The target is human CHCHD7, coiled-coil-helix-coiled-coil-helix domain-containing protein 7. The site is a mostly helical surface with a short connecting loop, and it mixes aromatic, polar and charged side chains.

Target sequence: MPSVTQRLRDPDINPCLSESDASTRCLDENNYDRERCSTYFLRYKNCRRFWNSIVMQRRKNGVKPFMPTAAERDEILRAVGNMPY

The binder is an antibody Fv, with residues marked VH or VL and numbered sequentially along each chain. None of these designs has been made or assayed, so every structure and outcome is a prediction.

Starting design: VH: EVQLVESGAEVKKPGSSVKVSCKASGGTFDDYAISWVRQAPGQGPEWMGGIIPIFGTAKYAPKFQGRVTITADDFAGTVYMELSSLRSEDTAMYYCAREDWAKYYYMDVWGKGTTVTVSS VL: QSVLTQPPSVSAAPGQKVTISCSGSSSNIGNNYVNWYQQLPGTAPKLLIYDNNKRPSGIPDRFSGSKSGTSATLGITGLQTGDEANYYCGTWDRSLSAGVVFGGGTKLTVL

In silico complex, binder last:
């Protein structure tokens, strides 16, 4: 089975890849100074919280797949209007 | 409150590998980074590396680059450290320690430590 | 060889005061917050001081920290026999090998 690290690179498990990449890029560019990157970390955390709440709601309602597909994720973000993270 | 528990003590032969686990008993690692720190008998602590589990990326101290691998199983709340090509100098107490990954590097919770002994 | 330099030992009588120094460079102490850890015999290290001078909950105010330039100092007043321990400074080092660095430790004896 792929590791948790490899699974977090799968957009159908972690839809927050661009936020994750922005965060790690900030660390690399700033000699791993976490304080300079706190805005990026917050965006990634908020992205994970948003999709996690959607997954939890779909689990409760029996809607599969629990993580929305790429097309479903696009529809959800369009319906929200403003970027929620 | 979160407690960190390392896997049990190990005795290993030179040239082999060891994989030590670290579990959070009271939650997940969502807000935290996990560092691995070792301490040889009679010596100060030595940082080996760390991981931010929700990113899945690790950073290693140069001394251990190429011999250490740190990984996370975020759903099980477990972090692993694997040290390869063991030598007698690797005999030490191994600790996992947690940090708030959005703040400065201070380790506010430490595991009890686990002994790795390398002998022939 | 520790990147951060501490005296190997200090001692004082109960009720007295000691200071423990930690010397580094601009790549570590000079531009990063310094933390202090207490390690009682046979135990894991415990956070004692963070961000140069802040105390976690449960650490009494007789423990204090300060930083000036590339040096940091841990102060302990009202010494008790239970303070006998090893004390380590630690910080981030921003040099090419960026990572956490520790001092070699200072053994405090209370006599």
């Amino acid at each position: 089975m792929p590791s948790v690290t490899q699974r977090l690179r799968d957009p159908d498990i972690n839809p927050c890849l661009s936020e994750s990449d922005a965060s790690t890029r900030c660390l690399d560019e700033n000699n791993y100074d976490r304080e300079r990157c706190s805005t990026y970390f917050l965006r990634y955390k908020n992205c994970r919280r948003f999709w996690n709440s959607i997954v939890m709601q779909r689990r409760k309602n029996g809607v599969k797949p629990f993580m929305p597909t790429a097309a479903e994720r696009d529809e959800i973000l369009r319906a929200v209007g403003n970027m929620p993270y | 409150e979160v407690q960190l528990v390392e896997s049990g003590a190990e005795v290993k032969k030179p040239g082999s590998s060891v994989k030590v686990s670290c579990k959070a008993s009271g939650g997940t690692f969502d807000d935290y980074a996990i560092s691995w720190v070792r301490q040889a008998p009679g010596q100060g602590p030595e940082w080996m590396g760390g991981i931010i589990p929700i990113f899945g990326t690790a950073k290693y101290a140069p001394k251990f680059q190429g011999r250490v691998t740190i990984t996370a199983d975020d759903f099980a709340g477990t972090v692993y450290m694997e040290l390869s090509s063991l030598r007698s100098e690797d005999t030490a107490m191994y600790y996992c320690a947690r940090e708030d990954w959005a703040k400065y590097y201070y380790m506010d919770v430490w595991g009890k430590g686990t002994t790795v002994t390398v002998s022939s | 060889q520790s990147v951060l330099t501490q005296p190997p030992s200090v001692s004082a009588a109960p009720g007295q005061k000691v200071t423990i120094s930690c010397s580094g460079s601009s790549s570590n102490i000079g531009n990063n917050y310094v933390n202090w850890y207490q390690q009682l015999p046979g135990t894991a290290p415990k956070l004692l001081i963070y961000d140069n001078n802040k105390r976690p909950s449960g650490i009494p105010d007789r423990f204090s920290g300060s930083k000036s330039g590339t040096s940091a100092t841990l102060g302990i007043t009202g010494l008790q026999t239970g303070d006998e321990a090893n004390y380590y400074c630690g910080t981030w080092d921003r040099s090419l090998s960026a990572g956490v660095v520790f001092g070699g430790g200072t053994k405090l004896t209370v006599l």

## Mutant 1

Q: What does VH I52K + VH P53W + VH I54D + VH Y105Q + VL A98H do to the starting design?

A: It scores below the start, which remains the current lead. The mutations put two charges and a bulky ring into a hydrophobic stretch of CDR-H2 and also alter both CDR3 loops. Neither design can be placed reliably on the target, so contacts cannot explain the difference.

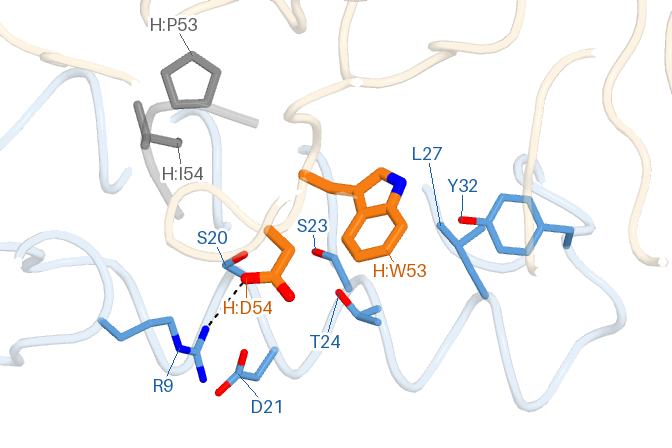
VH I54D and VH P53W near target S20, D21 and L27, with the old binder laid onto the new pose, old side chains in gray, new ones in orange and target residues in blue. In every panel, a dashed line is a polar contact in that particular model; some don't hold up in repeat predictions, and the text doesn't count them.

## Mutant 2

Q: How does VH D30S + VH I52L + VH A102S + VL N32Y + VL N35S fare?

A: It is predicted to be beneficial and becomes the current lead. The Fv now adopts a defined pose. In CDR-H3, VH S102 rests against target F41 and hydrogen-bonds to target K45, a partner that suits its new hydroxyl. In CDR-L1, VL Y32 lies against target D33 and E35 and hydrogen-bonds to the former. VH L52 only grazes the target, and the other two new serines make no lasting contact. No single mutation can be given the credit.

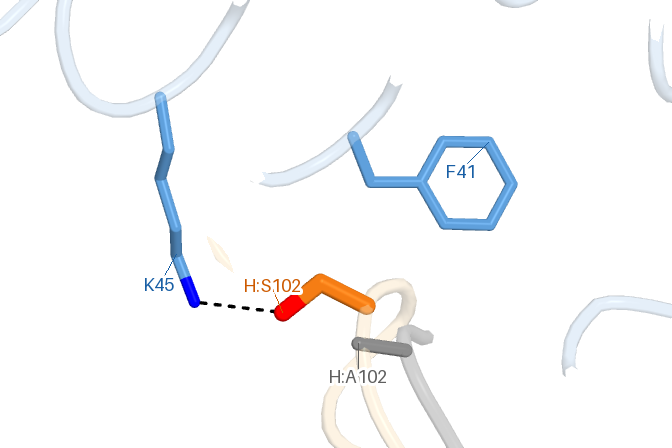
VH A102S with target F41 and K45.

## Mutant 3

Q: What follows from VH F55W + VH K59L + VH D100Q + VL A98S?

A: The mutant scores far below the current lead, and its pose becomes uncertain. In the lead's CDR-H2, VH F55 sits among target S20, S23, L27, F41 and Y44, while VH K59 hydrogen-bonds to target N31. VH D100 forms a salt bridge with target K45, and VL A98 is peripheral. Enlarging an enclosed ring while removing two polar links may be more than the interface tolerates.

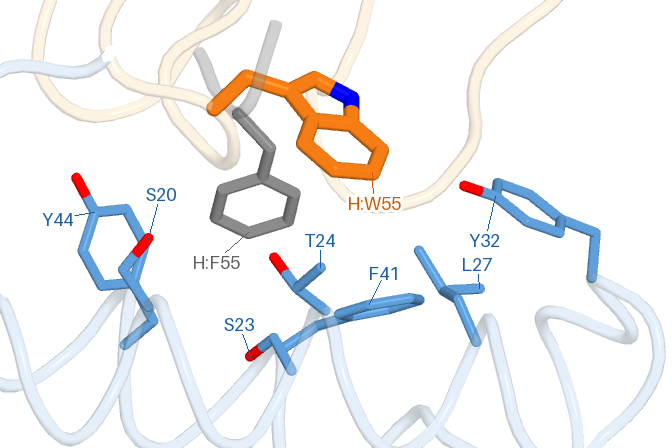
VH F55W with target S20, S23, L27, F41 and Y44.

## Mutant 4

Q: What is the effect of VH S30E + VH L52I + VH Y104W + VL Y32H?

A: The set is predicted to boost binding and is carried forward. In CDR-H3, VH W104 still lies against target E35 but lacks the tyrosine's hydrogen bond. VL H32 also gives up a hydrogen bond and only brushes target D33. VH I52 stays marginal, and VH E30 has no steady partner. The broader indole may pack better, but the contacts do not clearly explain the gain.

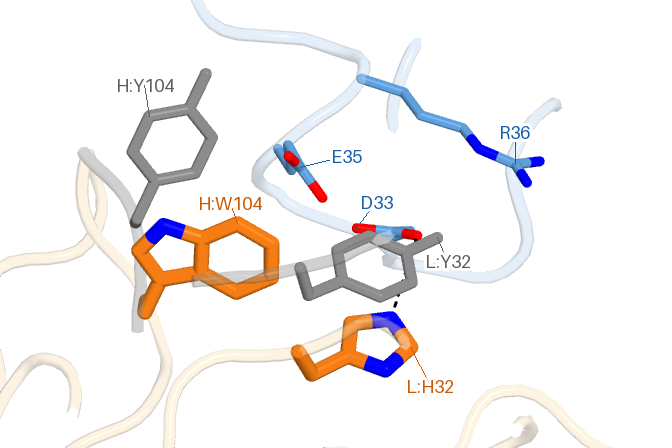
VL Y32H and VH Y104W with target D33, E35 and R36.

## Mutant 5

Q: How does VH S102W + VL W92I compare with the current lead?

A: It is predicted to be strongly deleterious, and no dependable pose remains. The small VH S102 fits against target F41 and K45 in the lead, while VL W92 in CDR-L3 leans on target Y32. Crowding at the first position, a missing aromatic ring at the second, or both could be responsible.

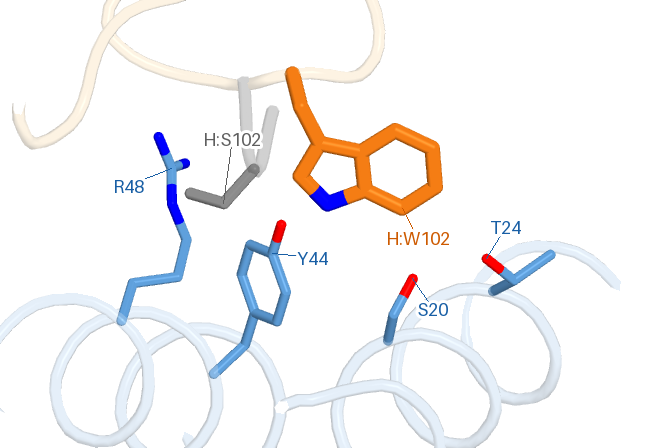
VH S102W with target S20, T24, Y44 and R48, the old binder laid onto the new pose.

## Mutant 6

Q: What happens with VH E30S + VH G50M + VH P62Q?

A: This mutant scores above the current lead and replaces it. VH M50 in CDR-H2 reaches target Y32, where glycine makes no steady contact, and plausibly fills space beside the ring. VH positions 30 and 62, in CDR-H1 and the framework, stay off the target, though they could contribute indirectly.

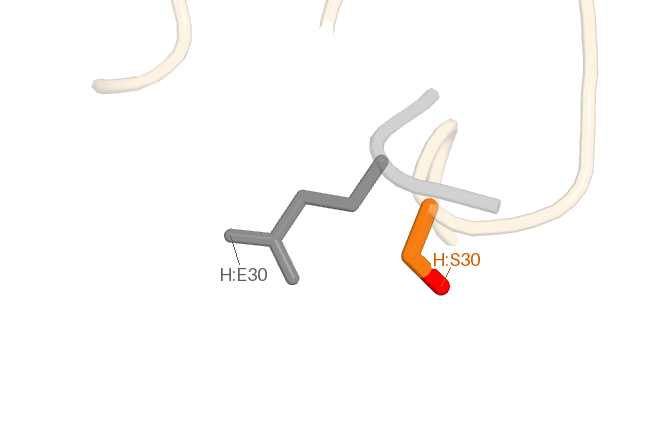
VH E30S, the old binder laid onto the new pose, with no target residue near enough to draw.

## Mutant 7

Q: What does VH S102W + VH K103Q + VH Y105W do in CDR-H3?

A: It is predicted to diminish binding sharply. VH W102 touches target K45 but loses serine's hydrogen bond and its contact with target F41. The backbone bond from VH position 103 to target R34 disappears. VH W105 gains a hydrogen bond to target E35 but loses those to target Y32 and R34. VH M50 and VH T57 also lose their packing against target Y32, suggesting that the added bulk shifts the whole fit.

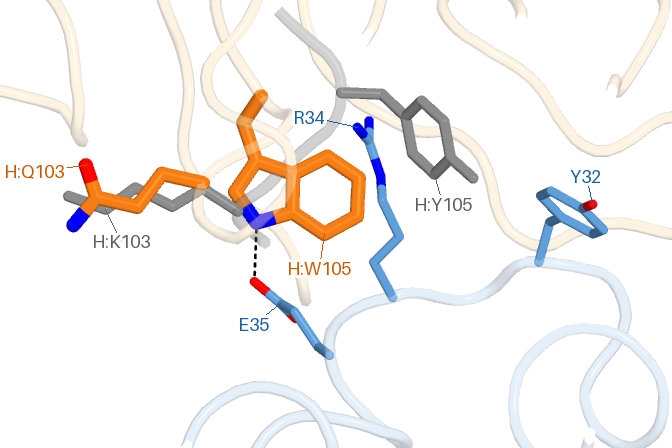
VH Y105W and VH K103Q with target Y32, R34 and E35.

## Mutant 8

Q: Where does VH I54L + VH S102D + VH W104Y stand?

A: It scores below the current lead. VH D102 gains a salt bridge with target K45, and VH Y104 still meets target E35. However, VH L54 only skims target Y44, against which isoleucine packs, and the hydrogen bonds around target R34 rearrange. The new charge pair apparently does not make up for the other changes.

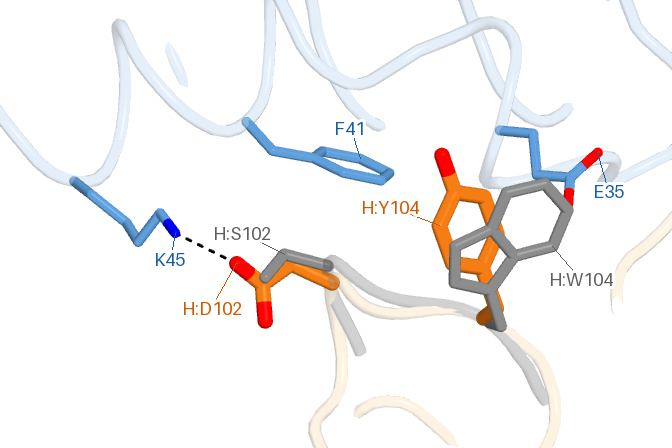
VH S102D and VH W104Y with target E35, F41 and K45.

## Mutant 9

Q: What comes of VH T57K + VL H32N + VL S35H?

A: The combination is predicted to be neutral, so the current lead stays. In CDR-H2, VH K57 trades threonine's hydrogen bond to target Y32 for a salt bridge with target D28. VL N32 loses histidine's faint contacts, and VL position 35 remains off the target. Elsewhere, VH D73 pairs with target R7 while VH M50 leaves target Y32, so gains and losses may cancel.

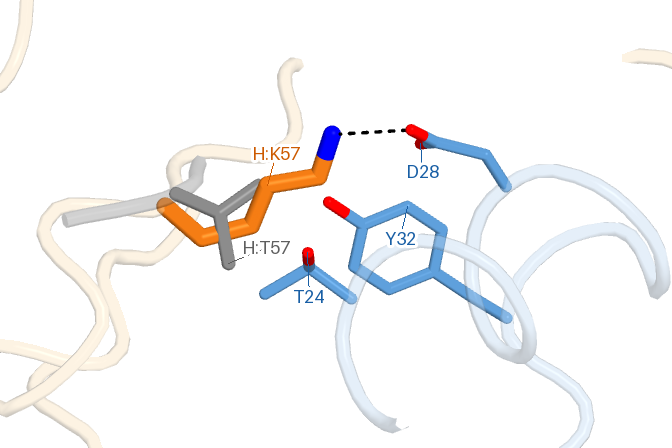
VH T57K with target T24, D28 and Y32.

## Mutant 10

Q: How does the design respond to VH G56W + VH W101M?

A: The pair is predicted to be highly deleterious and leaves the pose unresolved. In the lead, VH W101 spans target F41, Y44 and K45 and makes a backbone hydrogen bond to target R34. Methionine probably cannot replace that broad, flat surface. VH G56 has no steady contact, but tryptophan there could distort CDR-H2, so either mutation may be at fault.

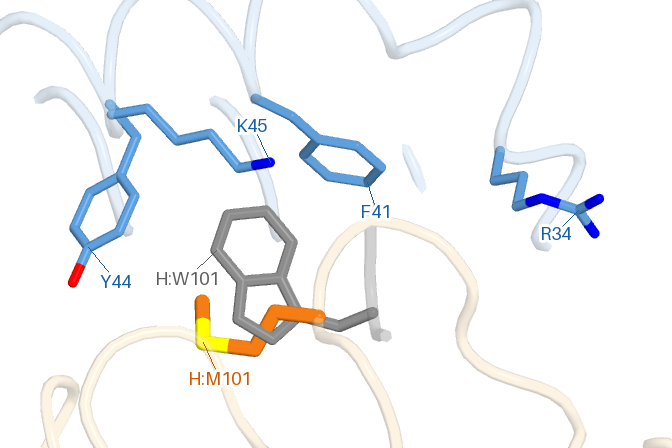
VH W101M with target R34, F41, Y44 and K45.

## Mutant 11

Q: What about VH E99D + VH M107F + VL S97Y?

A: It is predicted to boost binding and becomes the current lead. VH D99 keeps the salt bridge with target R34 using a shorter side chain. Neither VH position 107 nor VL position 97 holds a target contact before or after. Better support for the CDR3 loops is possible, but the contacts leave the gain unexplained.

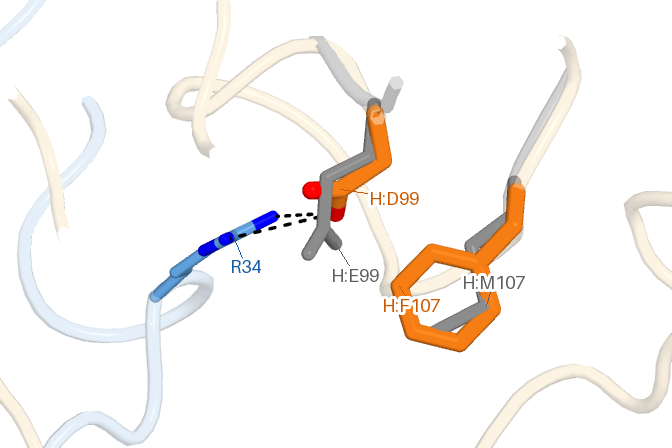
VH E99D and VH M107F with target R34.

## Mutant 12

Q: How does VH D31S + VH T57K + VH W104F perform?

A: It scores below the current lead. VH K57 again swaps the hydrogen bond to target Y32 for a salt bridge with target D28, and here it also leaves target T24. VH F104 offers target E35 a smaller ring, while VH position 31 has no steady contact in either form. Nearby, VH W101 loses its packing against target K45.

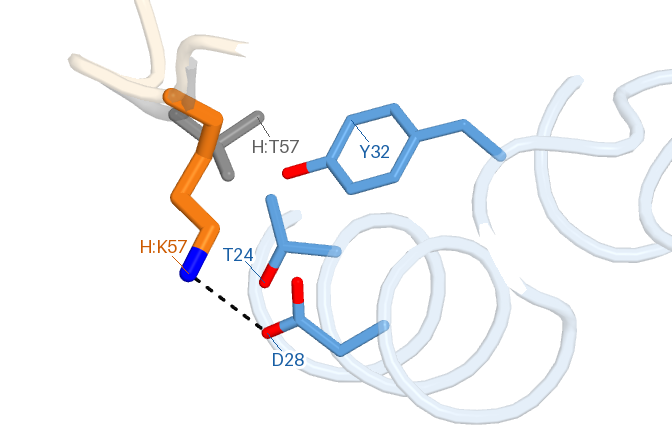
VH T57K beside target T24, D28 and Y32.

## Mutant 13

Q: What is the result of VH S30N + VH T57K + VH W104F?

A: This set is predicted to diminish binding. VH K57 pairs with target D28 and keeps its packing against target T24 and Y32, VH F104 stays on target E35, and VH N30 is off the interface. The contacts show no clear cause, but suspicion falls on the two mutations shared with mutant 12.

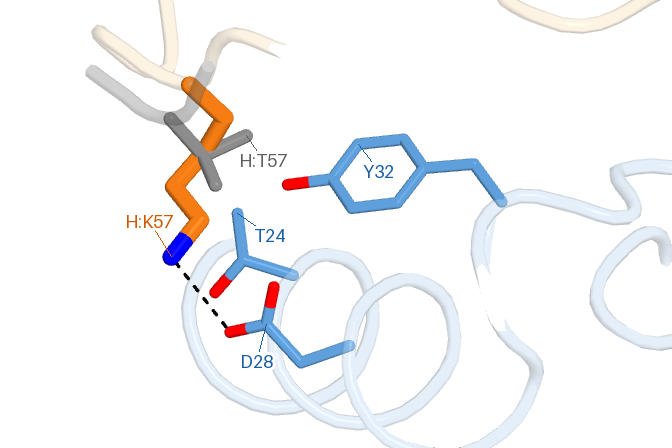
VH T57K and target T24, D28 and Y32.

## Mutant 14

Q: What does VH D31S + VH T57K do?

A: It scores slightly below the current lead. VH K57 makes the same exchange of hydrogen bond for salt bridge, and VH S31 has no steady partner. Mutant 12 differs only by VH W104F and falls further, which suggests that tryptophan's larger ring suits the contact with target E35 better than phenylalanine's.

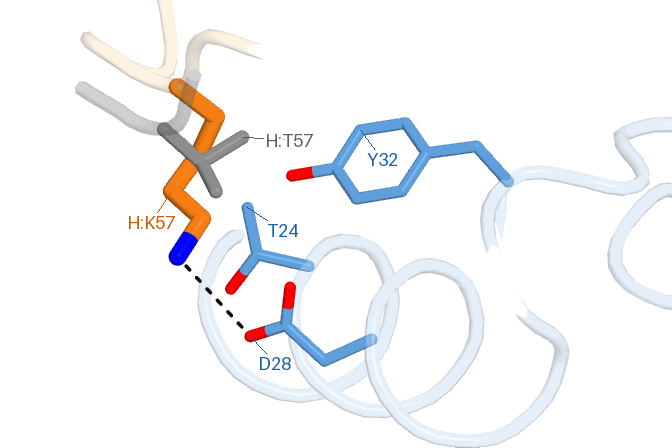
VH T57K near target T24, D28 and Y32.

## Mutant 15

Q: How does VH T57K + VL S35N compare?

A: It is predicted to be neutral and is not kept. VH K57 reaches target D28 once more, and VL position 35 still makes no contact. The threonine's hydrogen bond goes, as do those from VH K59 to target N31 and from VH Y105 to the backbone of target Y32. These losses may offset the new interactions.

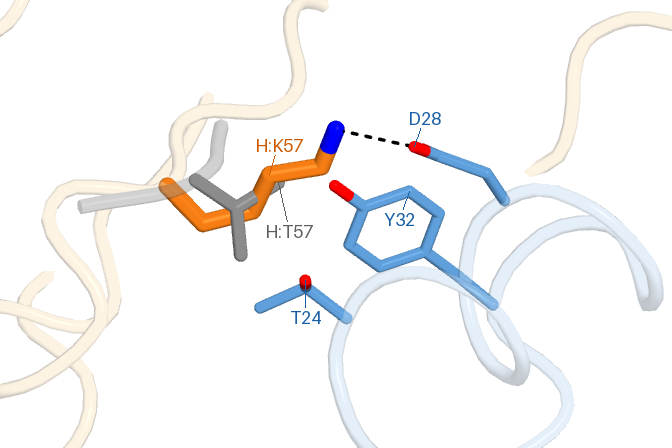
VH T57K alongside target T24, D28 and Y32.

## Mutant 16

Q: What is the effect of VH Y105A + VL S95L?

A: The mutant scores far below the current lead. VH Y105 hydrogen-bonds to target R34 and the backbone of target Y32, and it lies against that arginine. Alanine does none of this. VL L95 loses only a light touch on target N31, so the tyrosine is the likelier cause, though it is not tested alone. VH F55 also slips off target S20 and Y44.

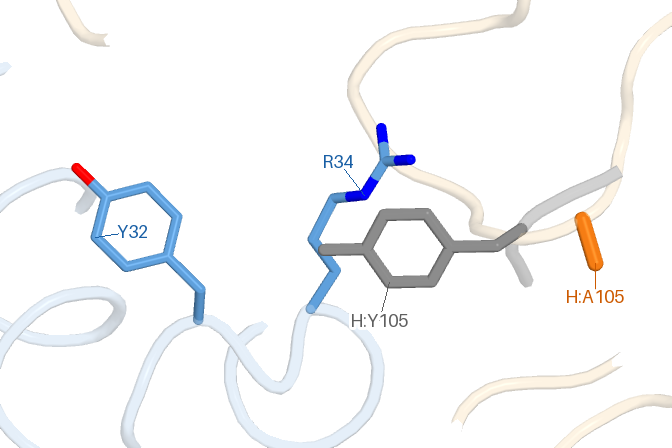
VH Y105A with target Y32 and R34.

## The final design and its interface

The best design is mutant 11, which builds on mutants 2, 4 and 6 and scores far above the start, with a confidently modelled interface. Its net mutations are VH D30S + G50M + P62Q + E99D + A102S + Y104W + M107F and VL N32H + N35S + S97Y.

Final sequence: VH: EVQLVESGAEVKKPGSSVKVSCKASGGTFSDYAISWVRQAPGQGPEWMGMIIPIFGTAKYAQKFQGRVTITADDFAGTVYMELSSLRSEDTAMYYCARDDWSKWYYFDVWGKGTTVTVSS VL: QSVLTQPPSVSAAPGQKVTISCSGSSSNIGNHYVSWYQQLPGTAPKLLIYDNNKRPSGIPDRFSGSKSGTSATLGITGLQTGDEANYYCGTWDRSLYAGVVFGGGTKLTVL

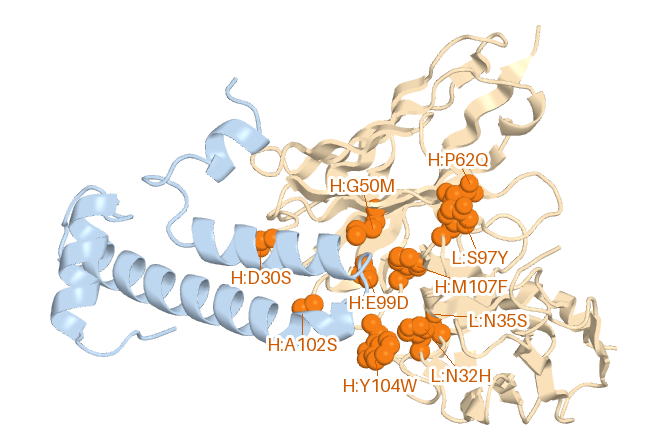
The final complex, with the target in pale blue, the binder in pale orange and side chains that differ from the start as orange spheres.

The predictions favor a binder that grips the target from N31 to E35 and covers the helical patch around target F41, Y44 and K45. Target R34 is the polar hub, engaged by an acid at VH 99, a tyrosine at VH 105 and the CDR-H3 backbone. Target Y32 is surrounded by VH M50, VH T57, VH K59 and VL W92. Beside it, VL R94 pairs with target D33, and tryptophan is the favored ring at VH 104 against target E35. The helical patch takes hydrophobic side chains at VH I54, VH F55 and VH W101, with a small hydrogen-bonding serine at VH 102.

Because the mutations come in groups, the cautions are inferences. The predictions disfavor sets that put tryptophan at VH 55, 56 or 102, or that replace the aromatic residues at VH 101, VH 105 or VL 92. They also give little reason to trade an existing hydrogen bond for a salt bridge, since no mutant with lysine at VH 57 or aspartate at VH 102 scores above its lead.